# Editing a minibinder against RAB6-interacting golgin

The target is RAB6-interacting golgin from Saliceae, possibly one domain of it.

Target sequence: MMMCIMDVKHVARRSSLGSLRRRRMCRQKRKNSERKLSRSIEKIRADMVEISEGQKRIRQGQMEVREKFEEISVEAAKLKEETSQICKQSAANQLRLDLMFEIVKARSEKDSAKDAFLTQKLRDLMAKQNMSKTQVV

Starting binder: DFDELLESFKRSGSIAGQQSVIEAYEQYKDELKRRLRRRKRLARRLERLADRLFRKLDSGDFSEDDFDDL

Every structure here, and every verdict on whether an edit to the binder helps, hurts or changes nothing, is computed rather than measured.

## Around the target's Phe69 and Ile72

The binder's Phe9 rests on target Val65 and Phe69, its Leu53 grazes target Leu97 and Met100, and its Phe62 meets target Val104. Does the Phe9Tyr + Leu53Ala + Phe62Gln mutant lose predicted affinity?

Result: No, predicted affinity is preserved, and the starting design remains the running best. Tyr9 keeps target Phe69, Ala53 skims target Met100, and Gln62 hydrogen-bonds to target Arg107. Gains and losses may cancel.

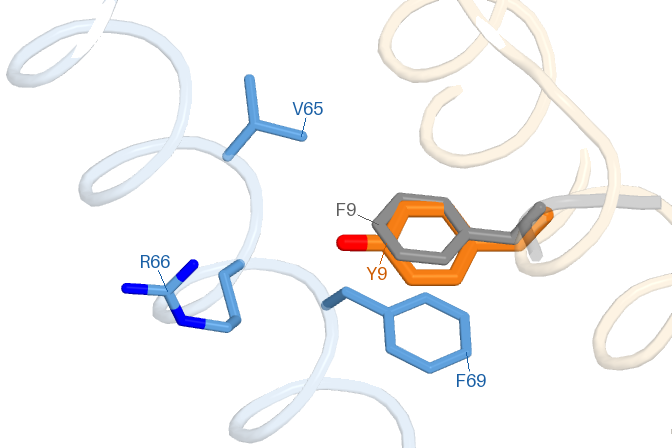
Phe9Tyr, with the old side chain gray, the new one orange, and target Val65, Arg66 and Phe69 blue. Only one of the repeated predictions is pictured each time, with dashes for its possible hydrogen bonds; the description keeps to bonds found in a majority of the models.

Binder Tyr25 touches target Phe69 and, like binder Glu26, target Ile72. Binder Glu47 hydrogen-bonds to target Gln89 and forms a salt bridge with target Lys133. Is Tyr25Leu + Glu26Lys + Glu47His a gain or a loss?

Result: Seemingly neither in the model, so the edits are dropped. Leu25 and Lys26 keep the same partners, while His47 hydrogen-bonds to target Asn93 and Lys133, perhaps standing in for the glutamate.

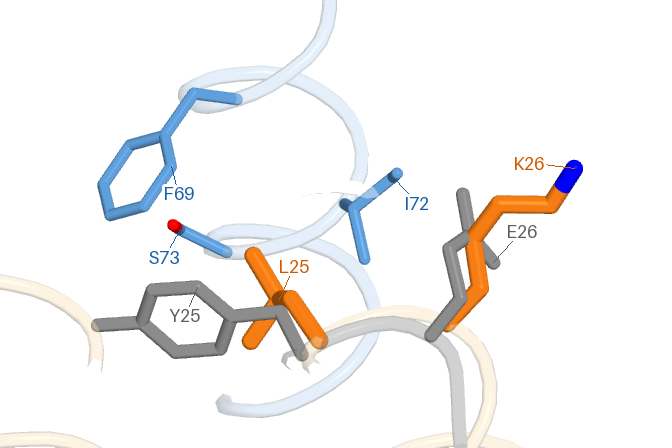
Tyr25Leu + Glu26Lys beside target Phe69, Ile72 and Ser73.

Leu6, in the binder's first helix, lies against target Phe69. Leu6Arg: good idea or bad idea?

Result: Good idea. Predicted affinity rises, making this the running best. Arg6 still leans on that ring, and binder Glu26 gains a salt bridge to target Lys68. Arginine may suit the spot because its long stem can pack while its charged tip stays in water.

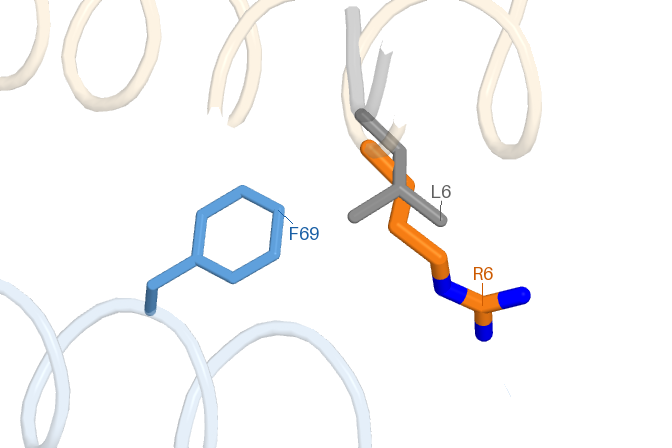
Leu6Arg beside target Phe69.

In the binder's second helix, Ile15 touches target Ile58, Gly61 and Gln62, Lys29 pairs with target Glu75, and Ala50 meets target Leu97. If we introduce Ile15Phe + Lys29Trp + Ala50Thr, does predicted binding go down?

Result: No, it holds steady in the model, and the edits are not kept. Phe15 touches target Gly61 and Val65. Trp29 trades the salt bridge for target Ile72, Ala76 and Leu79, and Thr50 hydrogen-bonds to target Arg96. Binder Arg6 and Tyr25 leave target Phe69, possibly offsetting these gains.

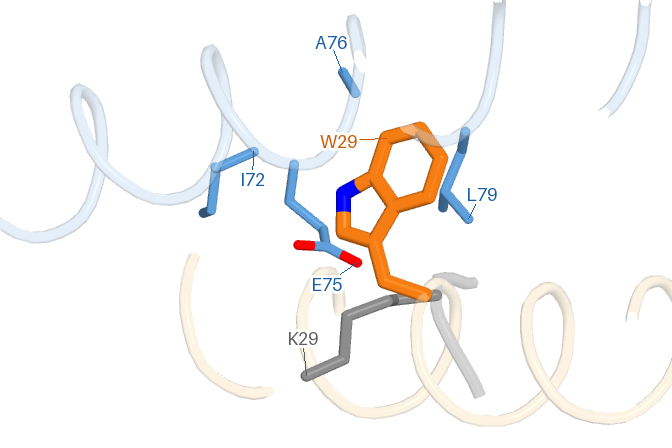
Lys29Trp with target Ile72, Glu75, Ala76 and Leu79.

## Along the target's helical face

Binder Arg39 only brushes target Thr83, Ile86 and Cys87. Does the Arg39Phe mutant lose predicted affinity?

Result: Yes, predicted affinity falls, so Arg39 stays. The mutant cannot be placed reliably on the target, and the faint original contacts do not explain why.

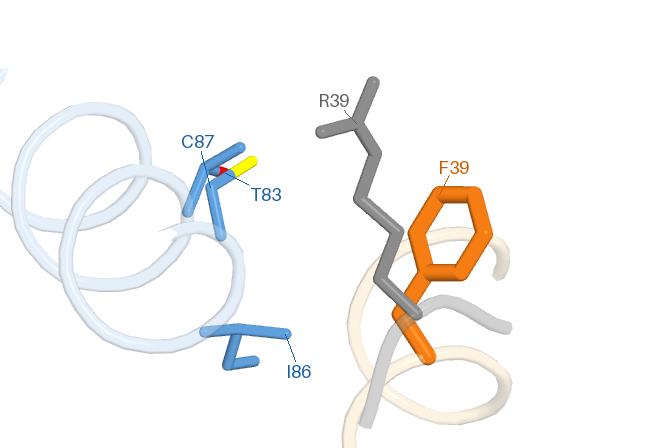
Arg39Phe near target Thr83, Ile86 and Cys87.

In the running best, binder Glu47 has a salt bridge to target Lys133. Is Glu47Thr a gain or a loss?

Result: A predicted loss, and Glu47 stays. Thr47 hydrogen-bonds to target Asn93 but misses the lysine. The earlier histidine reached both, which suggests that contact with target Lys133 matters.

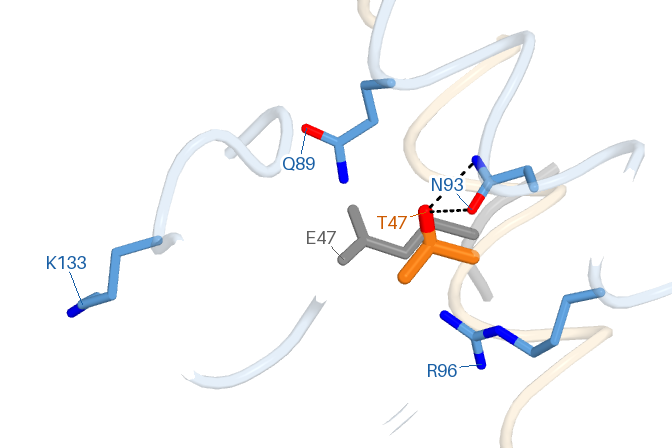
Glu47Thr with target Gln89, Asn93, Arg96 and Lys133.

The ring of binder Phe9 sits against target Val65 and Phe69. Phe9Ile: good idea or bad idea?

Result: Bad idea; modelled binding drops, and the edit is discarded. No dependable complex emerges. Since tyrosine is tolerated alongside other edits, this site may need a ring's reach and flat face.

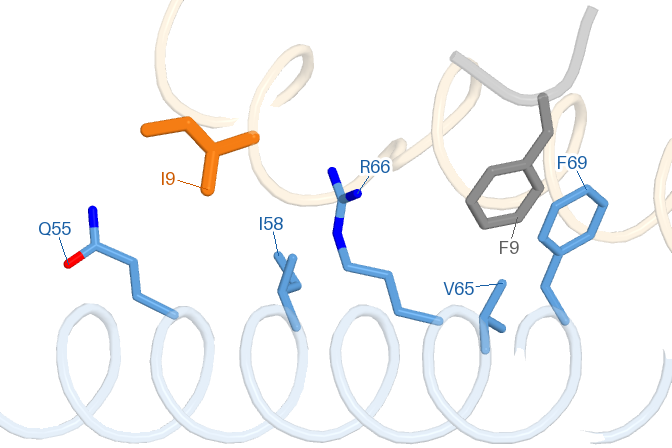
Phe9Ile overlaid on the earlier design's pose, near target Val65, Arg66 and Phe69.

Binder Ile22 nestles among target Val65, Lys68 and Phe69. If we introduce Ile22Phe, does predicted binding go down?

Result: Yes, it is predicted to drop, so Ile22 remains. The mutant's placement is uncertain, but a rigid ring may be too bulky for this space.

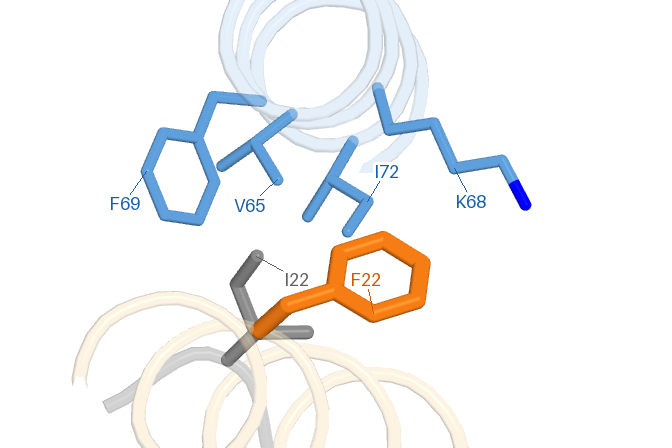
Ile22Phe among target Val65, Lys68, Phe69 and Ile72.

Binder Lys29 lies along target Glu75, pairing with its charge. Does the Lys29Tyr mutant lose predicted affinity?

Result: Yes, computed affinity is lost, and Lys29 is retained. The model finds no convincing arrangement. Losing the salt bridge may contribute, though the Trp29 mutant loses it too and holds steady, perhaps helped by broader packing or its companion edits.

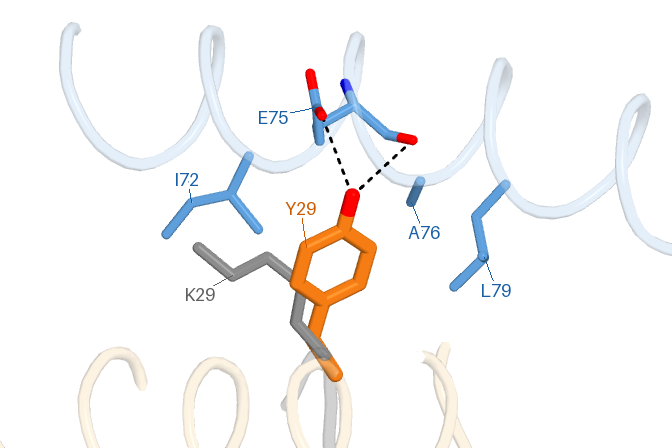
Lys29Tyr with target Ile72, Glu75, Ala76 and Leu79.

## The binder's first helix

Binder Lys10 has no lasting contact with the target. Is Lys10Glu a gain or a loss?

Result: A predicted gain, and the new running best. Glu10 forms a salt bridge with target Arg66, and binder Arg6 gains one with target Glu70. Reversing the charge probably turns repulsion near the target's arginine into attraction.

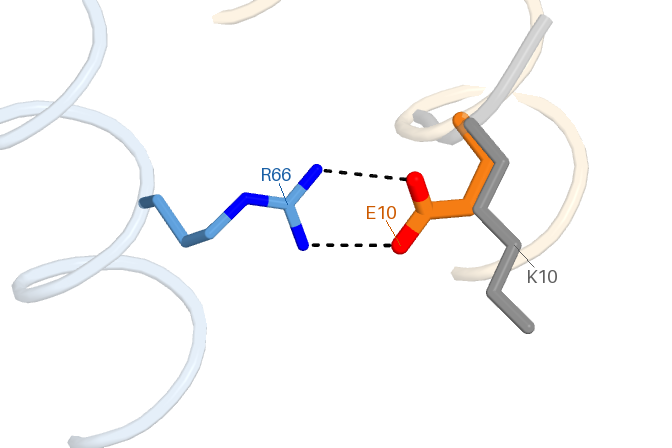
Lys10Glu beside target Arg66.

Binder Arg6 now engages both target Phe69 and Glu70. Arg6Leu, restoring the original residue: good idea or bad idea?

Result: Bad idea; predicted binding drops sharply, so Arg6 stays. The binder has no reliable placement. Leucine cannot pair with a charge, and with Glu10 installed, this helix may depend more on a positive residue nearby.

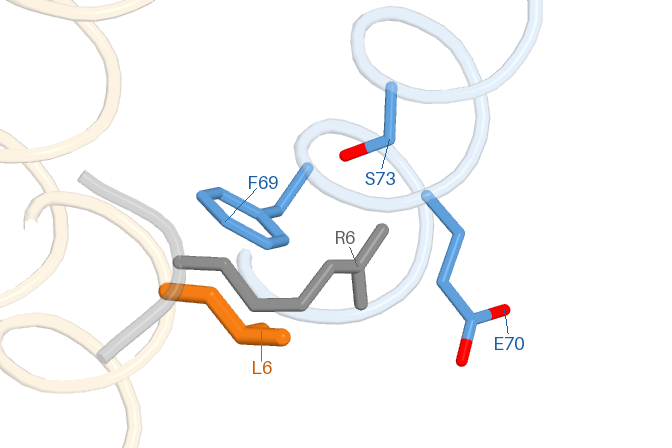
Arg6Leu near target Phe69, Glu70 and Ser73.

Arg6Phe puts a ring in that same spot by target Phe69 and Glu70. If we introduce it, does predicted binding go down?

Result: Yes, modelled binding falls steeply, and the edit is rejected. Again no trustworthy complex appears. Both replacements suggest that hydrophobic packing alone is insufficient here.

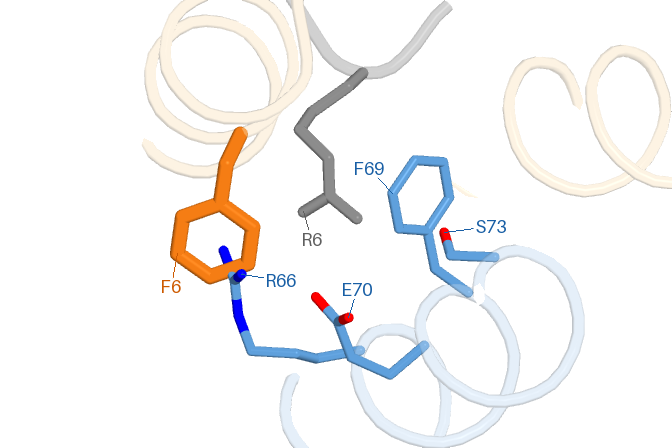
Arg6Phe overlaid on the earlier design's pose, near target Arg66, Phe69, Glu70 and Ser73.

Binder Leu5 makes only glancing contact with target Phe69. Does the Leu5Asp mutant lose predicted affinity?

Result: Yes, the predicted loss is large, and Leu5 stays. Asp5 finds no steady partner, binder Phe2 leaves target Ala76 and Lys80, and binder Arg6 leaves target Phe69. The leucine may hold the first helix in position, a job ill suited to a small, charged side chain.

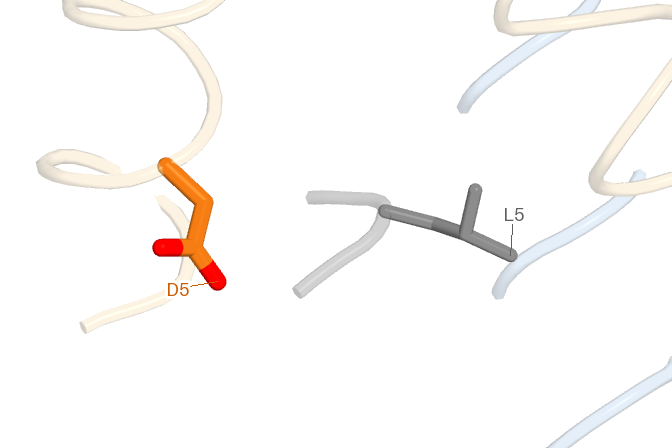
Leu5Asp, with the old binder overlaid on the new pose and no target residue near enough to draw.

## From the target's Asn93 to Lys133

Binder Ala50 touches target Leu97. Is Ala50Val a gain or a loss?

Result: A computed gain, carried forward as the running best. Val50 reaches target Asn93, Arg96 and Met126, while binder Asp51 switches its salt bridge from target Arg96 to Lys133. Valine probably fills the gap better. The similarly sized but polar threonine appears only in a combined mutant, so the comparison is loose.

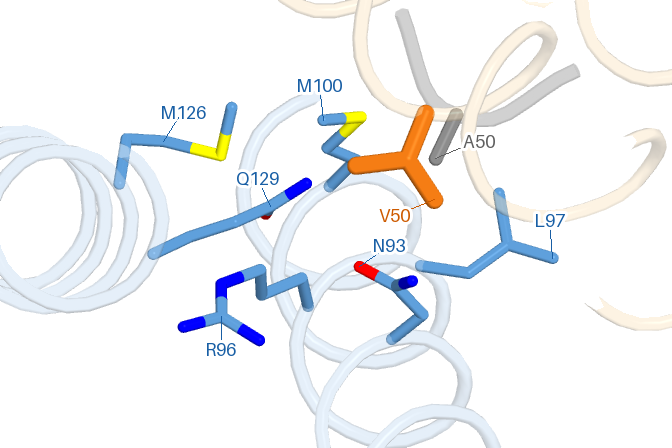
Ala50Val among target Asn93, Arg96, Leu97 and Met126.

Binder Asp51 now pairs with target Lys133. Asp51Tyr: good idea or bad idea?

Result: Neither, really. Predicted binding holds steady, and Asp51 stays. Tyr51 rests on target Met126, apparently a fair exchange for the salt bridge.

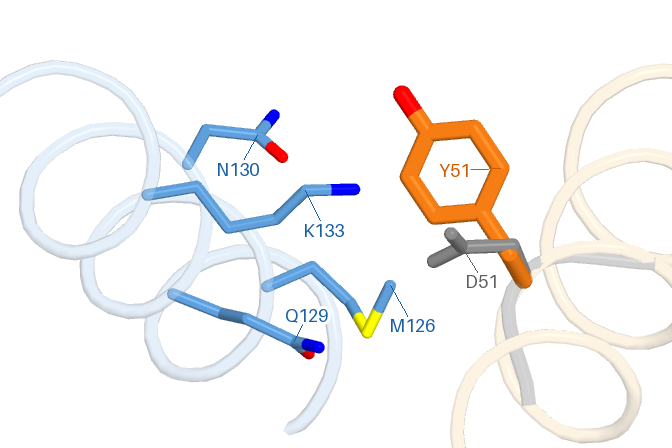
Asp51Tyr near target Met126, Gln129, Asn130 and Lys133.

Binder Leu32 grazes target Leu79, binder Phe54 lies on target Leu122, Arg123 and Met126, and binder Phe62 touches target Val104. If we introduce Leu32Trp + Phe54Trp + Phe62Leu, does predicted binding go down?

Result: No, it goes up in the model, and all three edits join the running best. Trp32 covers target Leu79 and Thr83, hydrogen-bonding to the threonine. Trp54 adds target Met100, and Leu62 keeps target Val104. The larger rings plausibly help, but no edit can be credited alone. Binder Arg6 loses its bridge to target Glu70, so that pairing seems dispensable.

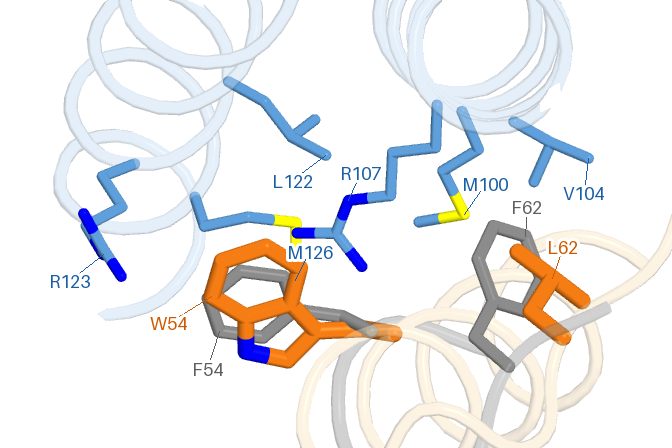
Phe54Trp + Phe62Leu with target Met100, Val104, Leu122, Arg123 and Met126.

## The edges of the interface

Binder Leu57 rests against target Ile103. Does the Leu57Phe mutant lose predicted affinity?

Result: No, predicted affinity is preserved, and the running best is unchanged. Phe57 adds target Leu122, but binder Val50 loses target Met126 and binder Asp51 loses a hydrogen bond to target Gln129, which may even things out.

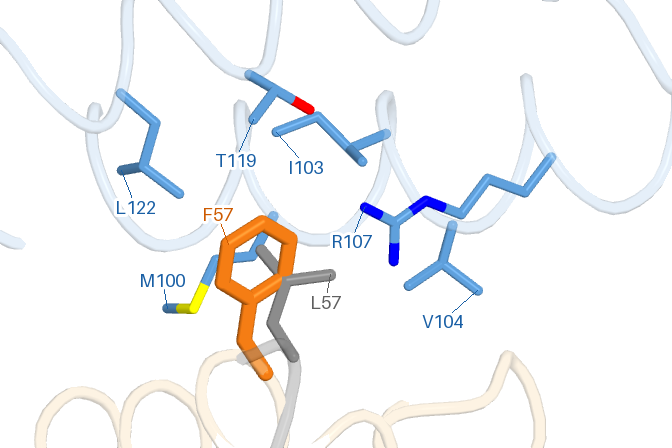
Leu57Phe near target Met100, Ile103, Arg107 and Leu122.

Glu64, in the binder's third helix, touches target Val104. Is Glu64Lys a gain or a loss?

Result: A predicted wash, so Glu64 stays. Lys64 touches the same valine, suggesting that the carbon stem matters more than the charge.

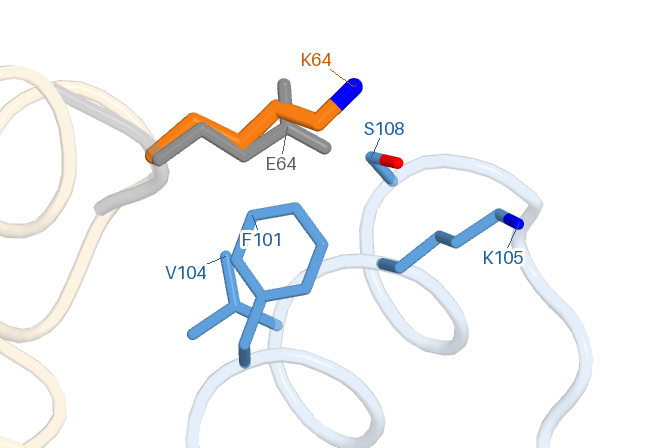
Glu64Lys near target Phe101, Val104, Lys105 and Ser108.

Binder Phe2 leans on target Ala76 and Lys80. Phe2Asp: good idea or bad idea?

Result: Neither. Computed binding holds steady, and the edit is not adopted. Asp2 forms a salt bridge with target Lys80, and binder Arg6 regains target Glu70. Charge pairing seems to make up for the lost packing.

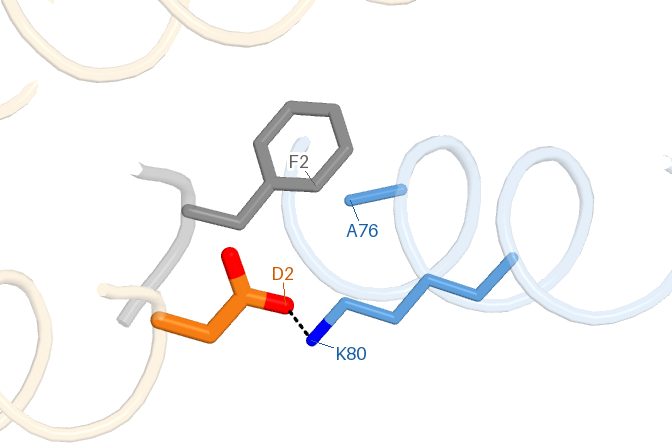
Phe2Asp beside target Ala76 and Lys80.

## What this target wants from a binder

The overall best design carries Leu6Arg + Lys10Glu + Leu32Trp + Ala50Val + Phe54Trp + Phe62Leu and is predicted to bind far better than the start.

Final binder: DFDELRESFERSGSIAGQQSVIEAYEQYKDEWKRRLRRRKRLARRLERLVDRLWRKLDSGDLSEDDFDDL

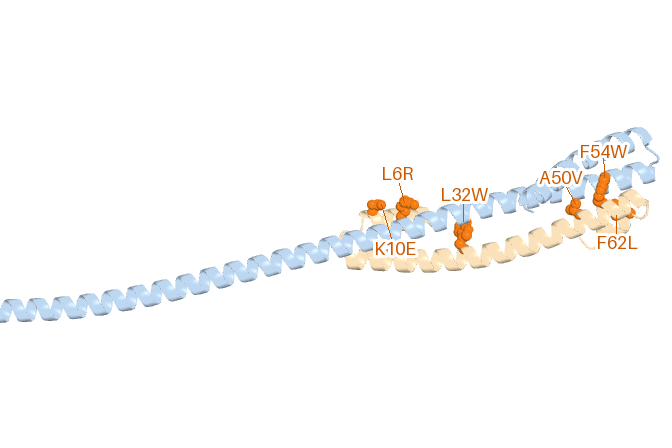
The whole final complex, with the target pale blue, the binder pale orange, and side chains that differ from the start as orange spheres.

Around target Val65 and Phe69, the predictions favor an aromatic ring at binder position 9 and a compact isoleucine at 22. They also favor charges beside this patch: arginine at binder position 6, and glutamate at 10 facing target Arg66. Farther along, they support keeping binder Lys29 opposite target Glu75, and a side chain at 47 that reaches target Lys133.

Near target Met126, they favor valine at binder position 50. Tryptophans at 32 and 54 with leucine at 62 are favored as a set. Binder positions 2, 51, 57 and 64 each tolerate the one alternative tried.

The predictions argue against leucine or phenylalanine at binder position 6, isoleucine at 9, phenylalanine at 22, tyrosine at 29 and threonine at 47. They also disfavor aspartate at 5 and phenylalanine at 39, a reminder that a residue with little target contact can still be costly to change.